User: The target is a DUF4332 domain-containing protein from the Terrabacteria group, possibly just one domain of it.

Target sequence: MVENDLAELKGIGPKHAEMLKSIGVDSIKELRHRNAAKLKEMIEGRHGKIVGMSEKTCQTWIDEAKSHAS

Starting minibinder, 92 residues: SKIHIVADKALDFLQAVVNKAEAELKKGNVSKKDAKEIAKQAFDTGDEVNELQMAGDIQGLKNSTLDTADKLSKYPVVADLAKSIIKTIKAL

This is the structural model for those sequences.
């Protein structure tokens, strides 16, 4: 069960939110300050190659997090 | 929400396809060429699923998954997975 606000982002479902939480990203505030390439690297380091975890997708999540707060 | 449920099931299927193709390649049950094509289809569809989820397009998400499953069903090593996801998506 995800206990954070990440799922408020349209492109982030429960599985995405759990994966982000596993690497220490457990809020929209935290996510908006991440770098897309670094975020993908951290996820792959913990979970291996994951379908749907492209750098483009990570950048989309970060952009959405920045728009949510502004 | 229903689109997140569909997206999660689609991504799980695509991950299972990648994992199965890799395992069968190691066993010699699929060529390197076919395993690469299977993986390419799976990763490309995963990106499309995320884009359709962002757009809120649940029917497009279902159709993309079904189209990929149809293409993958010609590969024996993942045909059972493809048939299973077709039934699942049509029920959603």
């Amino acid at each position: 069960m995800v206990e954070n606000d990440l799922a408020e982002l349209k492109g982030i479902g429960p599985k995405h939110a759990e994966m982000l939480k596993s690497i220490g990203v457990d809020s929209i505030k935290e996510l908006r300050h991440r770098n897309a390439a670094k975020l993908k690297e951290m996820i792959e380091g913990r979970h291996g190659k994951i379908v749907g975890m492209s750098e483009k997708t990570c950048q989309t999540w970060i952009d959405e997090a920045k728009s949510h707060a502004s | 929400s229903k689109i997140h449920i569909v997206a999660d099931k689609a991504l799980d299927f695509l991950q299972a396809v990648v994992n199965k193709a890799e395992a069968e390649l190691k066993k010699g049950n699929v060529s390197k060429k076919d395993a690469k094509e299977i993986a390419k289809q799976a990763f490309d569809t995963g990106d499309e699923v995320n884009e359709l989820q962002m757009a809120g397009d649940i029917q497009g998400l279902k159709n993309s998954t079904l189209d990929t499953a149809d293409k993958l069903s010609k590969y024996p090593v993942v045909a059972d997975l493809a048939k299973s996801i077709i039934k699942t998506i049509k029920a959603l």

Where is the binding site?

Expert: The binder's first two helices face two stretches of the target: L9 to H16, and the K49 to S54 loop with the helix that follows. All structures and binding changes here are computed, not measured. Each variant is compared with the template, the best design so far.

User: Any binding benefit from H4N?

Expert: No predicted benefit, no harm. In the binder's first helix, H4 hydrogen-bonds to the backbone of target K10 and rests against G13 and P14. Asparagine makes no lasting contact, and binder D47 loses its bond to target S54, so these contacts seem dispensable here. H4 stays.

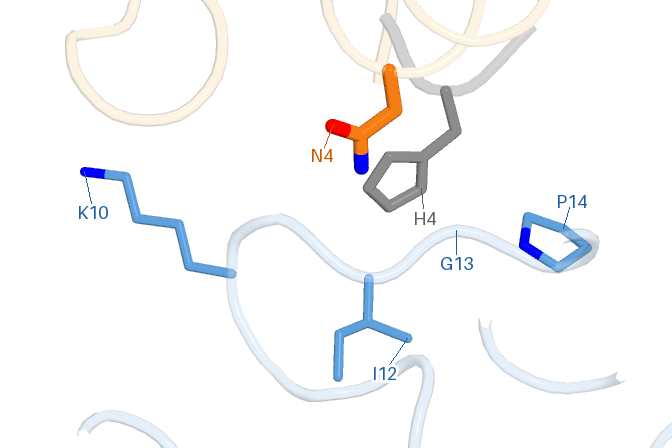
H4N near target K10, G13 and P14, with the old side chain gray, the new one orange and target residues blue. Dashes in these pictures mark polar contacts in a single prediction; the discussion ignores those that don't recur across predictions.

User: What's the binding outcome of G46R?

Expert: A large predicted reduction. G46, in the binder's second helix, grazes target V51 and G52. With arginine, the binder cannot be placed reliably, probably because a long side chain has no room there.

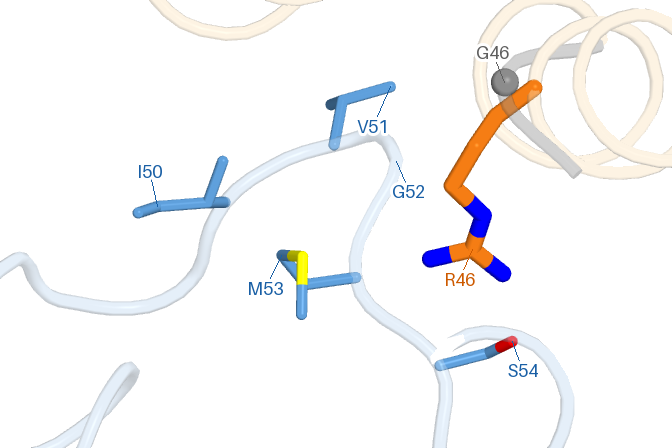
G46R beside target V51 and G52.

User: Does T88I show enhanced affinity over the template?

Expert: No, predicted affinity is comparable. This position lies in the binder's fourth helix, where neither side chain keeps contact with the target. The template is unchanged.

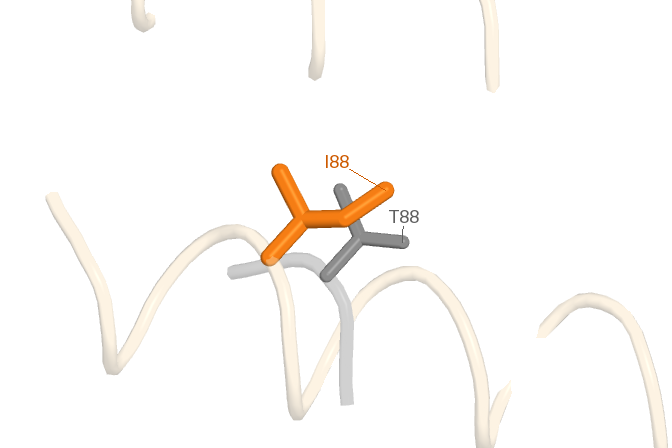
T88I, with no target residue near enough to draw.

User: Give me a call on A55P: keep, cut, or indifferent?

Expert: Indifferent; modelled binding is flat, so A55 stays. This second-helix alanine brushes target K10. Proline gives that up, and binder M54 loses its backbone bond to target K10 and its packing against G11, at no apparent cost.

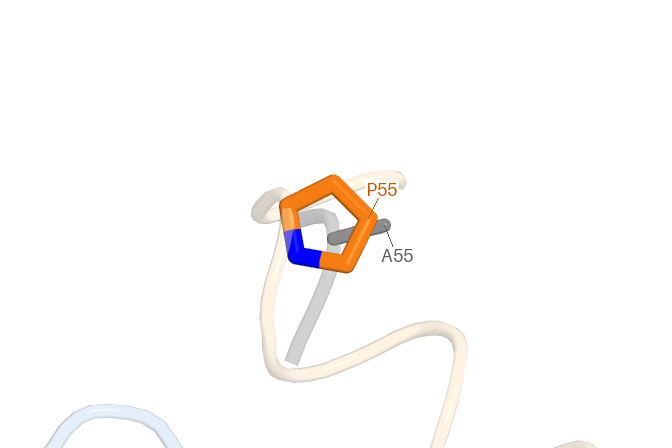
A55P, with no target residue within drawing range.

User: What verdict would you give D47Q?

Expert: Neutral; predicted binding holds level. In the second helix, binder D47 hydrogen-bonds to target S54. Glutamine reaches both S54 and T57, while binder Q53 settles against target G11. The extra contacts bring no clear gain, so D47 remains.

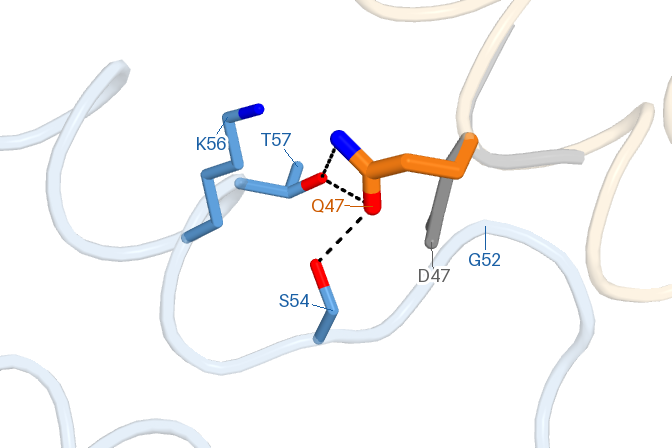
D47Q beside target S54 and T57.

User: With L11F, is binding tightened or loosened?

Expert: Greatly tightened, by prediction. Leucine in the first helix lies against target H16 and V51, whereas phenylalanine keeps only H16. Hydrogen bonds to the target backbone appear elsewhere, from binder D8 to K15 and from binder Q53 to G11. The flat ring may suit the histidine and seat those neighbours better. This variant becomes the template.

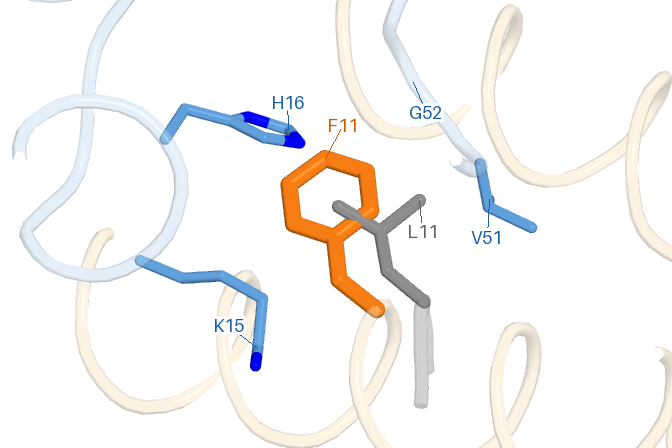
L11F near target K15, H16 and V51.

User: Does Q53Y bring any binding benefit?

Expert: None. It's a large predicted liability. Tyrosine replaces this second-helix glutamine's bond to the target G11 backbone with packing against G11 and G13. Binder H4 and D8 also lose their bonds to the target backbone, though D8 gains a salt bridge to target K15. A bulky ring seems a poor substitute for hydrogen bonding to this loop.

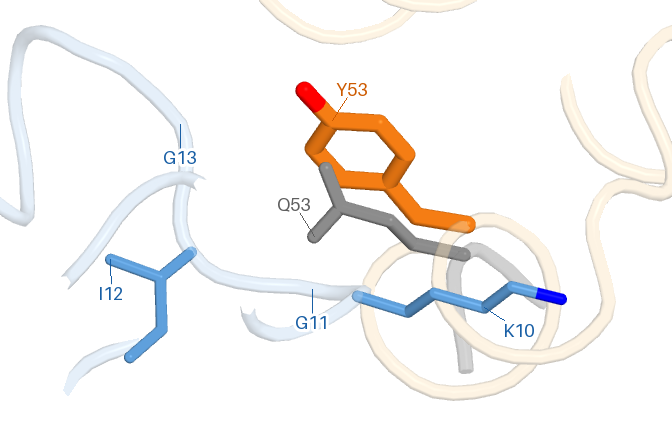
Q53Y beside target G11 and G13.

User: How does binding come out with G46W?

Expert: Far weaker, as modelled. Glycine sits lightly against target V51 and G52, while tryptophan leaves no dependable bound arrangement. Since charged and aromatic replacements both fare badly, size is the likely problem.

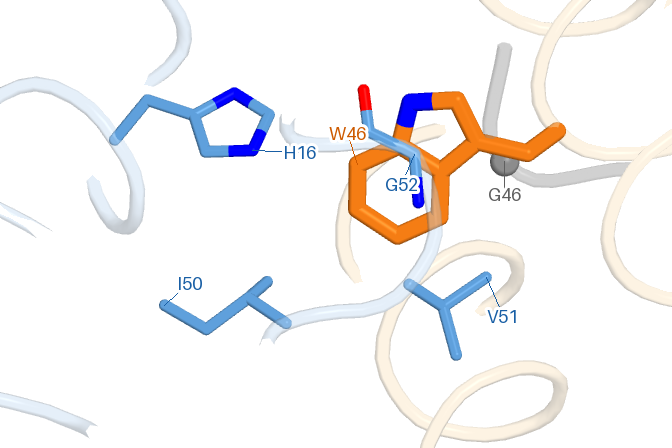
G46W near target H16, V51 and G52.

User: Is affinity enhanced in the D47T variant?

Expert: No, predicted affinity is diminished. Threonine only skims target S54, where aspartate forms a hydrogen bond. Binder D12 also stops packing against target K15, and binder Q53 loses its bond to target G11. Aspartate and glutamine may offer a reach that threonine lacks, but H4N sheds the S54 bond harmlessly, so the wider losses probably contribute.

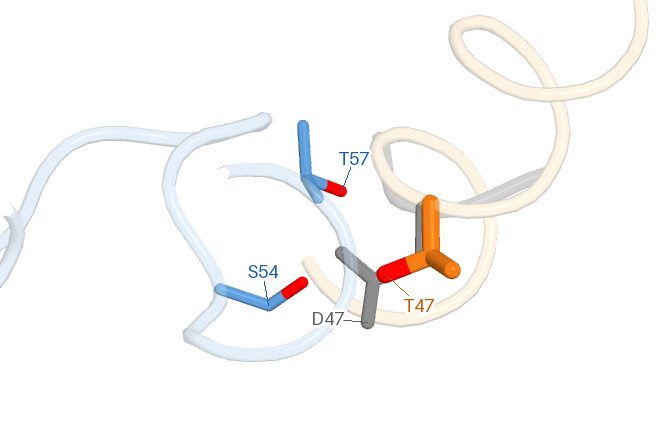
D47T beside target S54 and T57.

User: Keep, cut, or indifferent on F43S?

Expert: Indifferent; computed binding is flat. From the second helix, F43 covers target K49 and V51, while serine makes no stable contact. Binder Q15 loses its packing on target I50, and binder D47 its bond to target S54. However, binder V18 now meets target V51, which may compensate. The template retains F43.

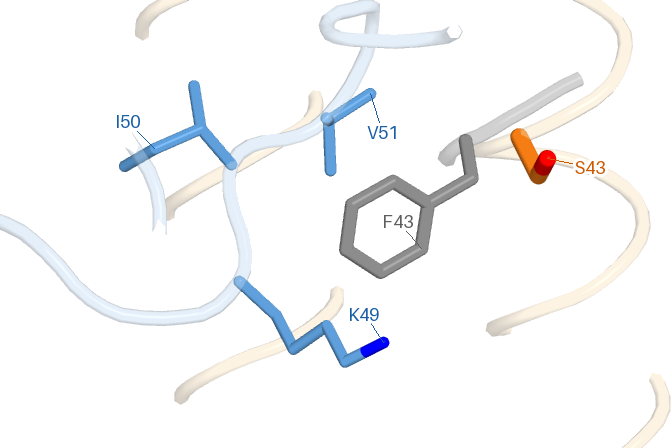
F43S near target K49, I50 and V51.

User: What's your verdict on A42W?

Expert: Strongly unfavourable; predicted binding drops sharply. Binder A42, in the second helix, just reaches target V51. Tryptophan yields no trustworthy complex, suggesting that the space fits a methyl group but not a large ring system.

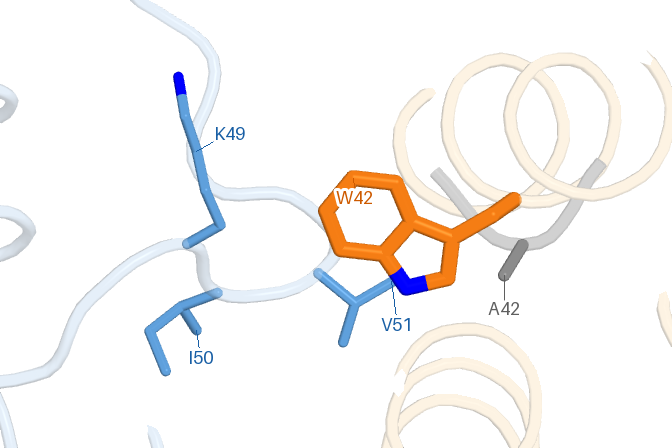
A42W beside target K49, I50 and V51.

User: Does Q53R tighten or loosen binding?

Expert: It is predicted to tighten it. Arginine preserves the bond to the target G11 backbone and adds one to H16, plausibly because its long side chain carries several donors. Binder F11 now also contacts target K15, V51 and G52. These gains apparently outweigh losing binder H4's bond to target K10 and binder D12's packing on target K15. The template is now L11F/Q53R.

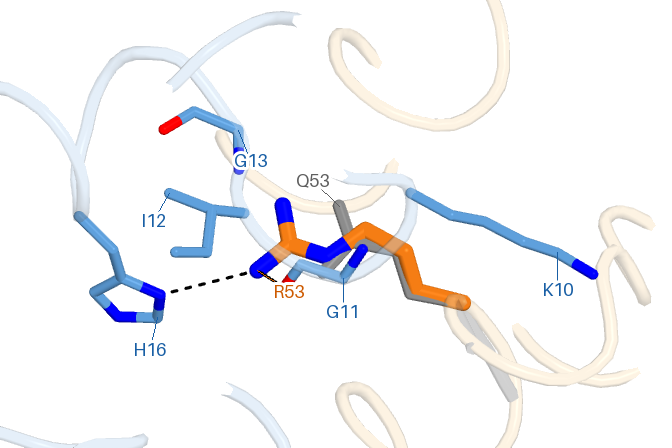
Q53R near target G11 and H16.

User: Any benefit from R53N?

Expert: None; it is expected to weaken binding greatly. Arginine's bonds to target G11 and H16 give way to faint contact with K10 and G11. Binder H4 also slips off target P14, and binder D8 off target K15. Asparagine is polar but probably too short, given that glutamine can bond to the loop.

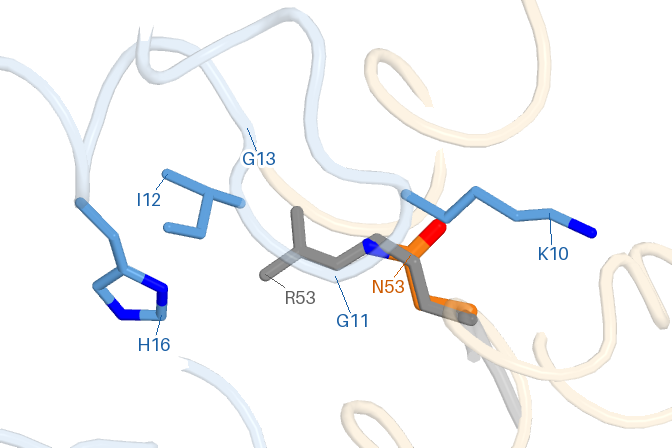
R53N near target K10, G11 and H16.

User: What's the outcome of M54E?

Expert: A reduction in predicted binding. Binder M54, in the second helix, leans on target T60 and E64. Glutamate retains the backbone bond to target K10 and packs against G11 and T60, but puts a negative charge near E64. Repulsion is the likely cost.

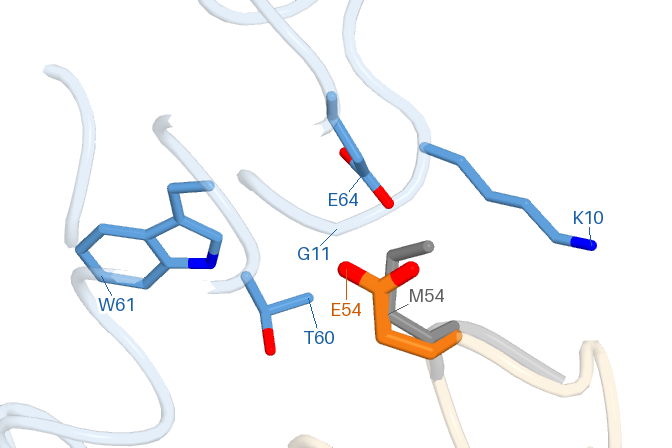
M54E beside target K10, T60 and E64.

User: Does R53P enhance affinity over the template?

Expert: No, modelled affinity is greatly diminished. Arginine bridges target G11 and H16, whereas the proline variant has no reliable placement. Proline cannot donate those hydrogen bonds and may also distort the second helix.

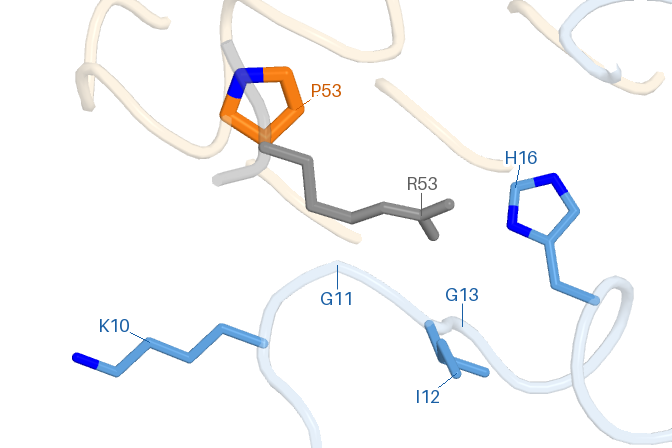
R53P near target G11 and H16.

User: Your call on H4E?

Expert: Cut; predicted binding is far worse. Histidine rests on target G13 and P14, which glutamate hardly reaches. Binder R53 loses its bond to target H16, binder F11 leaves target G52, and binder D8 trades its bond to the target K15 backbone for a salt bridge. Asparagine is tolerated on the starting template, so the charge or these knock-on changes may matter more than losing the ring.

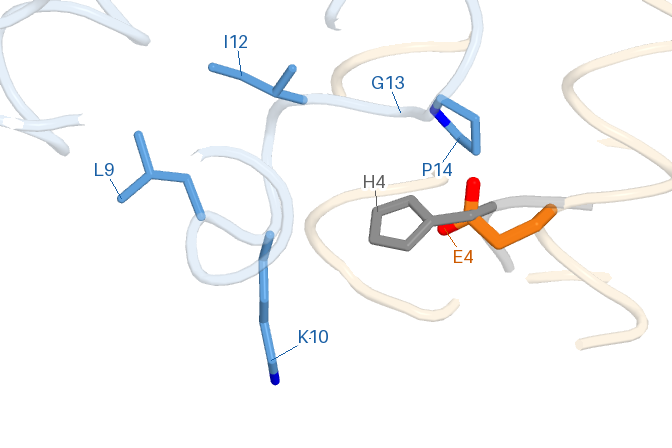
H4E beside target G13 and P14.

User: What verdict does A42W get on the current template?

Expert: Strongly unfavourable; predicted binding again falls steeply. Alanine's light touch on target V51 gives way to a complex that cannot be modelled with confidence. The Q53R swap apparently does nothing to relieve the suspected crowding.

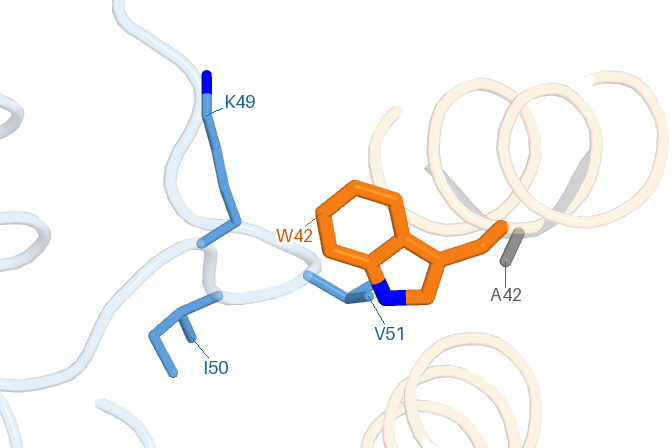
A42W laid onto the earlier design's pose, near target K49, I50 and V51.

User: Which design comes out best?

Expert: L11F/Q53R, which has a confidently modelled interface and is predicted to bind far better than the start.

Its sequence: SKIHIVADKAFDFLQAVVNKAEAELKKGNVSKKDAKEIAKQAFDTGDEVNELRMAGDIQGLKNSTLDTADKLSKYPVVADLAKSIIKTIKAL

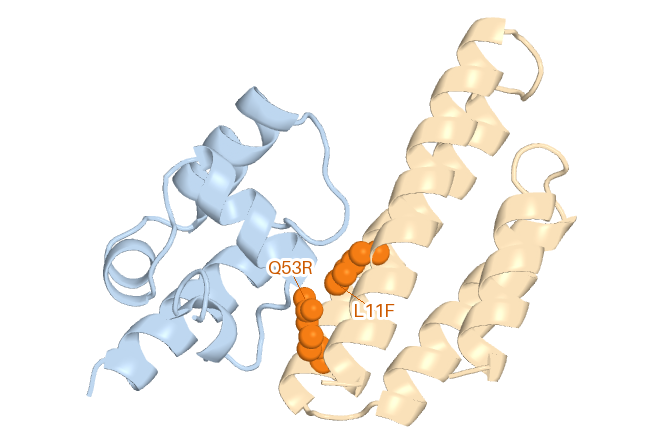
The whole final complex, with the target pale blue, the binder pale orange and the L11F/Q53R side chains as orange spheres.

User: What does this target want from a binder?

Expert: The predictions favour phenylalanine at binder position 11, against target H16 and its surroundings, and a long hydrogen-bond donor at 53, where arginine spans target G11 and H16. At binder 47 they favour a polar group that reaches target S54, and at binder 54, uncharged methionine over glutamate.

Around these, binder D8 and D12 engage target K15, and binder E51 pairs with target K56. Binder L14, Q15 and N50 hold the target's K49 to G52 stretch, with N50 also bonding to target T57. No swap tests these supporting positions, so their importance is uncertain.

The predictions argue against bulk at binder 42 and 46, glutamate at 4 or 54, threonine at 47, and tyrosine, asparagine or proline at 53. Binder positions 43, 55 and 88 look more forgiving, at least for the swaps tried.